Researcher: The target is human Alsin (ALS2): GYIASLHELATTERRFYSKLSDIKSQILRPLLSLENLGTTTTVQLLQEVASRFSKLCYLIGQHGASLSSFLHGVKEARSLVILKHSSLFLDSYTEYCTSITNFLVMGGFQLLAKPAIDFLNKNQELLQDLSEVNDENTQLMEILNTLFFLPIRRLHNYAKVLLKLATCFEVASPEYQKLQDSSSCYECLALHLGRK

The starting nanobody, numbered sequentially along its chain, is: EVQLVESGGGVVQPGRSLRLSCAASGFTFREYMMHWVRQAPGKGLEWIGNIYFSGGTYYNPSLKSLVTISRDDSTNTLYLQMNSLRAEDTAIYYCARDSYELWTGESHSFDSWGKGTLVTVSS

Modelled complex:
């Protein structure tokens, strides 16, 4: 029901935040600390990815914290952060996905210098664990793509949870319509960003 | 340029209430978690509490019953309401912006501070 769906959103958001935090601290920060990453253009694009990733991680952390407060109080669905502040979420996800797409279009991880490639190869087991890729034969570049597009999967999850919440209200109600409209916005964005 | 300007400090009698303001400019205020911090004479910094972009707050447990933090995103203003003031609340009060930059390394790292506003609780 309603409370169970809110708990699902809160639990999965904290888990997602933890994953983003681990990617930031264990992959992005060490990678960008290397002396020789590649060409000036490649480095600038990767720095933009890291910047937008950090902003998204920050948003998700704040969202997770606010959901804890929401669950402890009786609150109306319309005050749910992903409804009330949806433009902030949609913009942050779009900015991040644009940055990673720009990086990949320009050659991406394959254009990194040897020290960076060596770092990624040495950490392939960690990358596979973080990306949740189950096939041990998956190549490094596919693992990296899966990992850095996890936010698109999260947008789909938001859409699904919002539909579950909508089923707790009458179809003719304002709550139902707002939840369904928001779910459609998140799903539409996920499909758009996935077609790159 | 990021600017945080505190105001509303002054001399106040014990037992009274005081509301401090922090005017923010040079950044997208509504996206940031904000903090209040104070420093009593000869003491270290003491964290008072924070407020998330969503309006949710978390307070230093020792101050929880005495303070309320709020924000107005339409005027880019952060507020601190303090009640039942005591002599030990005499301090310079600062507002601070939380950080989300890659290189900070911390979950809560303050990257911008105001100059502070002095509150003196005089007997």

Modeller: Every structure here is a computed model of the complex, and every binding outcome is a prediction rather than a measurement.

Researcher: What happens with tryptophan in place of the binder's Tyr52, in CDR2?

Modeller: Predicted affinity is lower than for the starting design, so tyrosine stays. Tyr52 rests against the target's Gln62 and Ala65. With tryptophan the binder cannot be placed reliably, perhaps because the larger ring fits poorly against that helix.

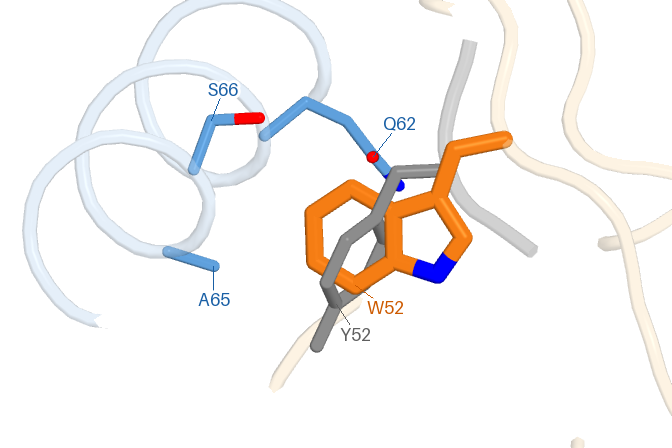
Tryptophan in place of Tyr52 near target Gln62, Ala65 and Ser66, with the old side chain gray, the new one orange and target residues blue. In every panel, a dashed line is a polar contact in that particular model; the text counts only contacts that most of the models share.

Researcher: And alanine in place of Met33, in CDR1?

Modeller: That comes out ahead in the prediction and becomes the best design so far. Methionine lies against target Gln62 and makes a backbone hydrogen bond to target Tyr58. Alanine keeps that bond, and both it and binder Glu31 gain backbone hydrogen bonds to Gln62, although binder Trp103 loses contact with target Leu32. The smaller side chain may let the loop settle closer.

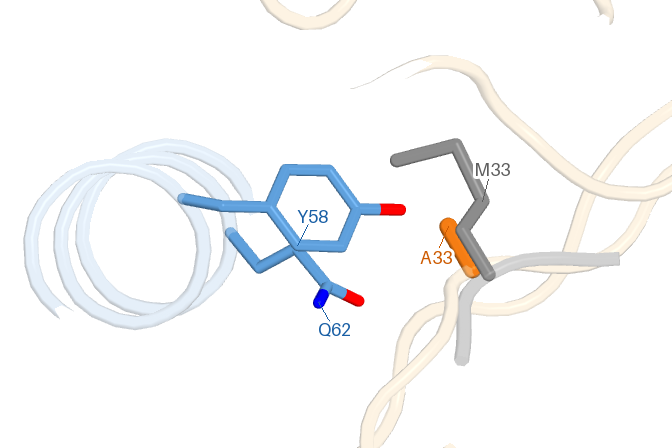
Alanine in place of Met33, with target Tyr58 and Gln62.

Researcher: What about leucine in place of Thr104, in CDR3?

Modeller: Predicted affinity is about the same, and the edit is dropped. Threonine only grazes target Tyr17, whereas leucine rests on it. Binder Trp103 also gains a hydrogen bond to Tyr17, and the binder's own Tyr58 meets target Ala65, but these additions bring no evident benefit.

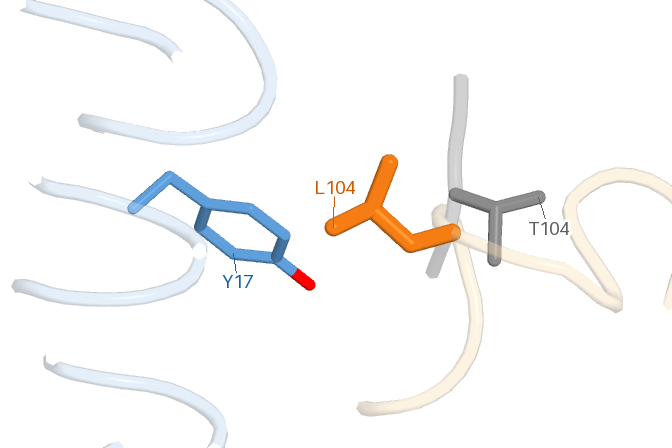
Leucine in place of Thr104, with target Tyr17.

Researcher: How does glutamate in place of Tyr32, in CDR1, fare?

Modeller: It is computed to be strongly unfavorable, so Tyr32 remains. That ring sits against target Tyr58, and the variant has no dependable binding position. Trading an aromatic contact for a charge that prefers water is a plausible cause.

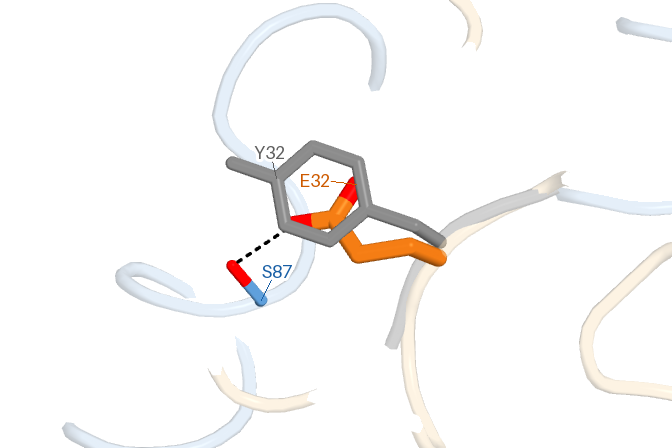
Glutamate in place of Tyr32 near target Ser87, with the old binder laid onto the new pose.

Researcher: What does serine in place of Glu101 do in CDR3?

Modeller: It comes out level with the best design so far in the prediction and is not kept. Glutamate just brushes target Lys24 and Arg29, while serine makes a backbone hydrogen bond to Lys24. Binder Leu102 and Trp103 reach target Leu32, and binder Tyr58 reaches target Ala65. Losing a negative charge near basic residues might offset those gains.

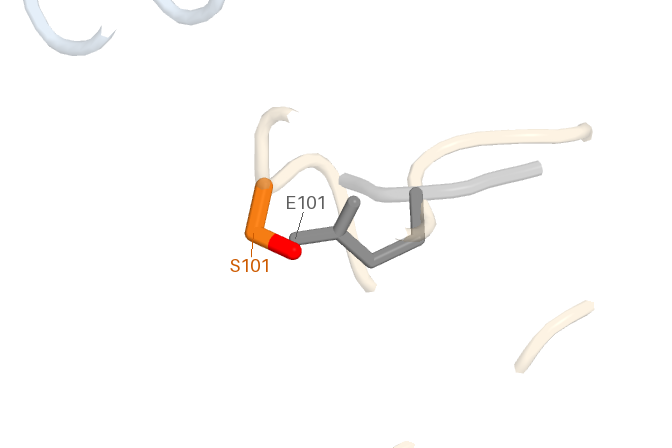
Serine in place of Glu101, with the old binder superimposed on the new pose.

Researcher: And aspartate in place of Glu101?

Modeller: Predicted affinity is higher, so Asp101 joins Ala33. Like serine, it gains the backbone bond to target Lys24 and brings binder Leu102 and Trp103 onto target Leu32, but now Leu102 also meets target Leu28. The comparison suggests that a shorter side chain helps seat the loop, with the retained charge or the Leu28 contact supplying the advantage.

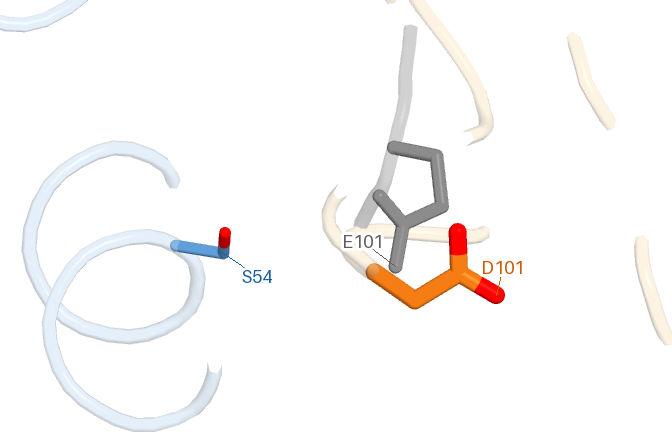
Aspartate in place of Glu101 near the target's Ser54, with the old binder laid onto the new pose.

Researcher: What comes of tyrosine in place of Gly105, also in CDR3?

Modeller: This trial comes out behind in the prediction, and glycine stays. Glycine hardly reaches target Lys24 and Arg29; tyrosine lies against Arg29. Binder Leu102 gains contact with target Ala50, while binder Trp103 loses target Ser33. The ring may shift the loop, or the loop may need glycine's flexibility.

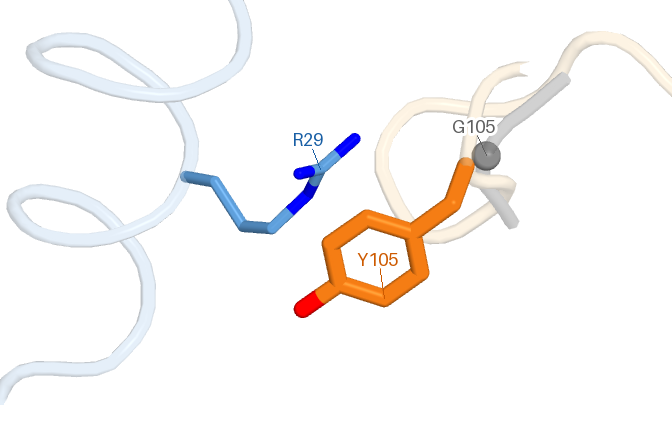
Tyrosine in place of Gly105, with target Arg29.

Researcher: How about glutamine in place of Gly56, in CDR2?

Modeller: Predicted affinity is essentially unchanged, so it is set aside. Glycine only skims target Ser66 and Ser69, while glutamine contacts both and hydrogen-bonds to Ser69. Losses elsewhere may cancel this: the backbone bonds from binder Ala33 to target Gln62 and from binder Thr104 to target Lys24 disappear, as does binder Trp103's contact with target Ser33.

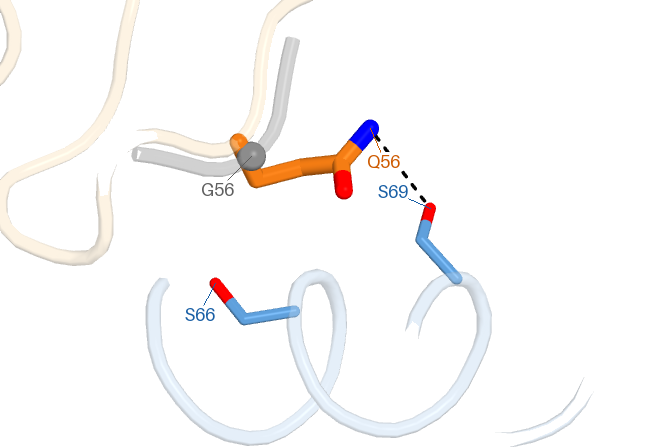
Glutamine in place of Gly56, with target Ser66 and Ser69.

Researcher: And serine in place of Gly56?

Modeller: The edit is computed to be favorable and is carried forward with Ala33 and Asp101. Serine turns a marginal touch on target Ser66 into a close contact, without glutamine's losses. A small polar side chain seems to fill the space while leaving the other loops undisturbed.

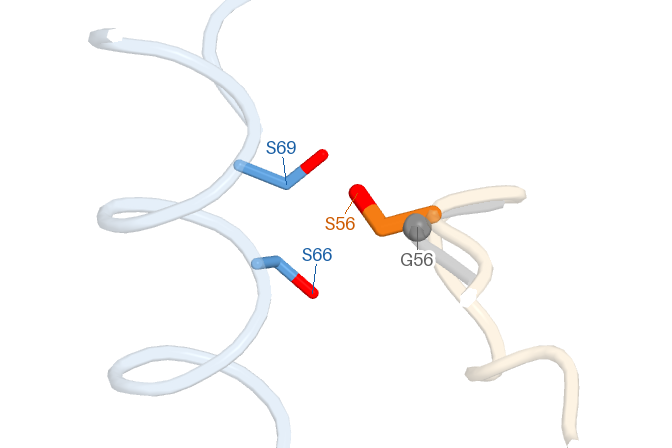
Serine in place of Gly56, with target Ser66 and Ser69.

Researcher: What about arginine in place of the binder's Ser54, in the same loop?

Modeller: Predicted affinity is far lower, and serine is retained. In the best design so far, it hydrogen-bonds to target Ser66. Arginine yields no trustworthy model of the complex, possibly because a long, charged chain cannot fit where the small hydroxyl does.

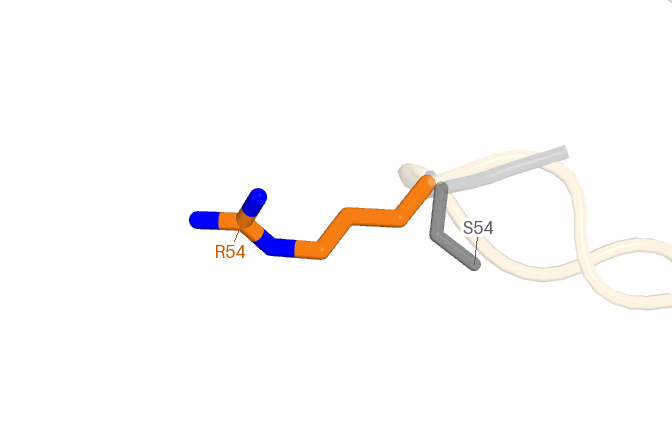
Arginine in place of binder Ser54, with the old binder overlaid on the new pose.

Researcher: What does asparagine in place of the neighboring Phe53 do?

Modeller: It comes out far behind in the prediction and is discarded. Phenylalanine nestles among target Leu59, Gln62, Val81, His85, Leu88 and Phe89, with a backbone hydrogen bond to Gln62. The variant's placement is uncertain, but a small amide probably cannot fill this largely hydrophobic pocket.

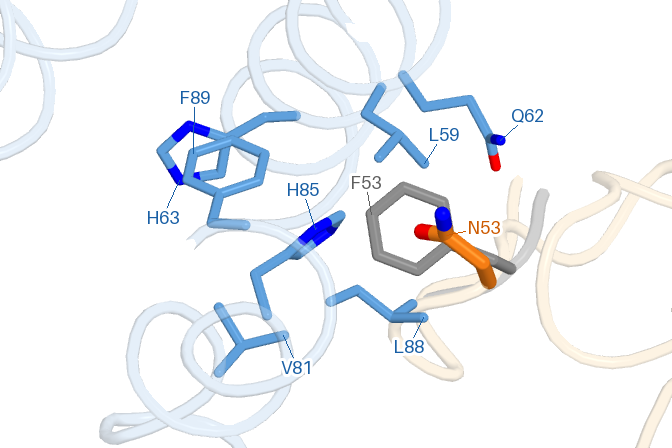
Asparagine in place of Phe53, with target Leu59, Gln62, His63, Val81, His85, Leu88 and Phe89.

Researcher: And threonine in place of Tyr52?

Modeller: That is computed to be highly unfavorable, so tyrosine stays again. Without the ring that covers target Gln62 and Ala65, no convincing arrangement emerges. Since larger tryptophan also falls behind, the position appears to suit tyrosine's particular size and shape.

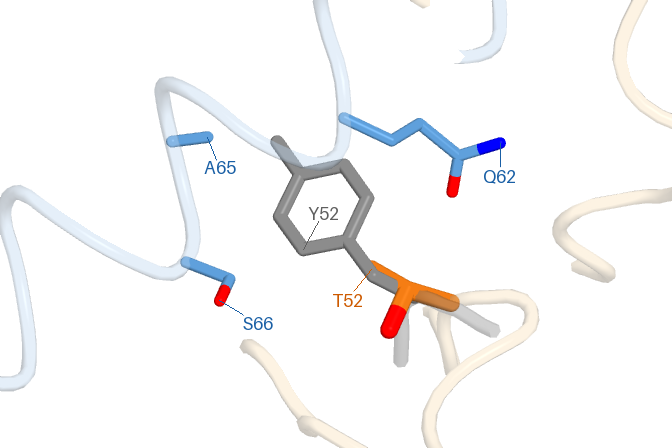
Threonine in place of Tyr52, with target Gln62, Ala65 and Ser66.

Researcher: How does lysine in place of Glu31, in CDR1, turn out?

Modeller: Predicted affinity is much lower, and glutamate is kept. Glu31 forms a salt bridge with target Lys55, makes a backbone bond to target Gln62 and touches target Leu88. The variant cannot be positioned with confidence, but reversing the charge would be expected to replace attraction with repulsion.

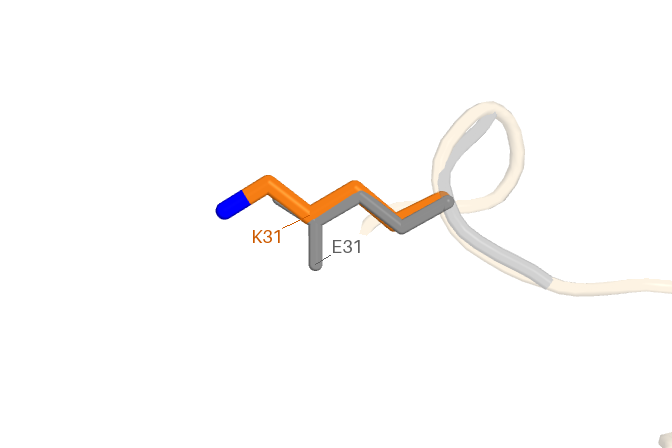
Lysine in place of Glu31, with the old binder laid onto the new pose.

Researcher: What about methionine in place of the binder's Ser54?

Modeller: It comes out far behind the best design so far in the prediction and is dropped. Methionine lacks serine's hydroxyl for bonding to target Ser66, and the modelled complex is unreliable. Because it is neutral, bulk or the lost bond is a likelier shared explanation with arginine than charge.

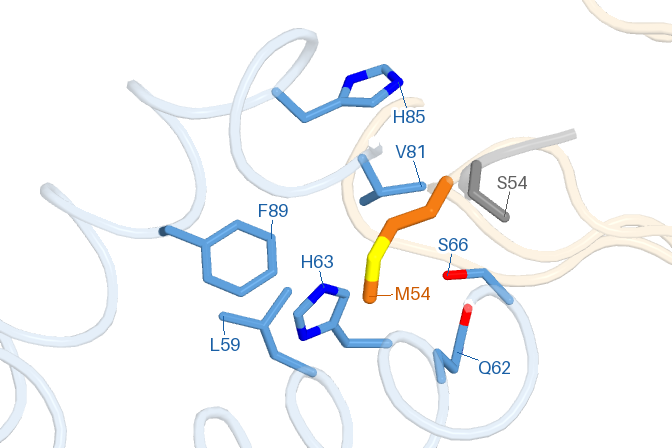
Methionine in place of binder Ser54, with target Leu59, Gln62, His63, Ser66, Val81, His85 and Phe89.

Researcher: Which design is best overall?

Modeller: The one combining Ala33, Ser56 and Asp101. Its predicted affinity is far higher than the starting design's, and its interface is modelled with moderate confidence. Its sequence is: EVQLVESGGGVVQPGRSLRLSCAASGFTFREYAMHWVRQAPGKGLEWIGNIYFSGSTYYNPSLKSLVTISRDDSTNTLYLQMNSLRAEDTAIYYCARDSYDLWTGESHSFDSWGKGTLVTVSS

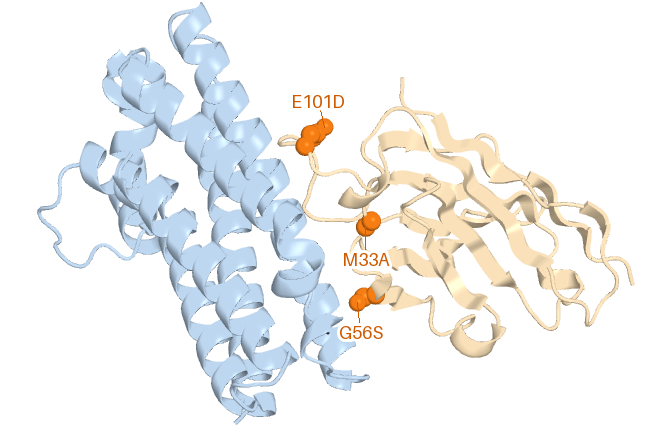
The whole final complex, with the target pale blue, the binder pale orange and side chains that differ from the start as orange spheres.

Researcher: So what does this target want from a binder?

Modeller: The predictions favor a hydrophobic ring at binder position 53 for the pocket between helices, tyrosines at 32 and 52, and an acidic residue at 31 facing target Lys55. Binder Asp98 and Tyr100 meet target Tyr58, while Leu102 and Trp103 cover target Arg29 and Leu32, though no trial edits those binder positions.

Around these anchors, the predictions prefer short side chains: alanine at 33, serine at 54 and 56, and aspartate at 101. They disfavor bulk at 54 or 105, tryptophan at 52, charge reversal at 31, and replacing the rings at 32, 52 or 53 with smaller polar residues. Extra contacts alone do not ensure higher predicted affinity.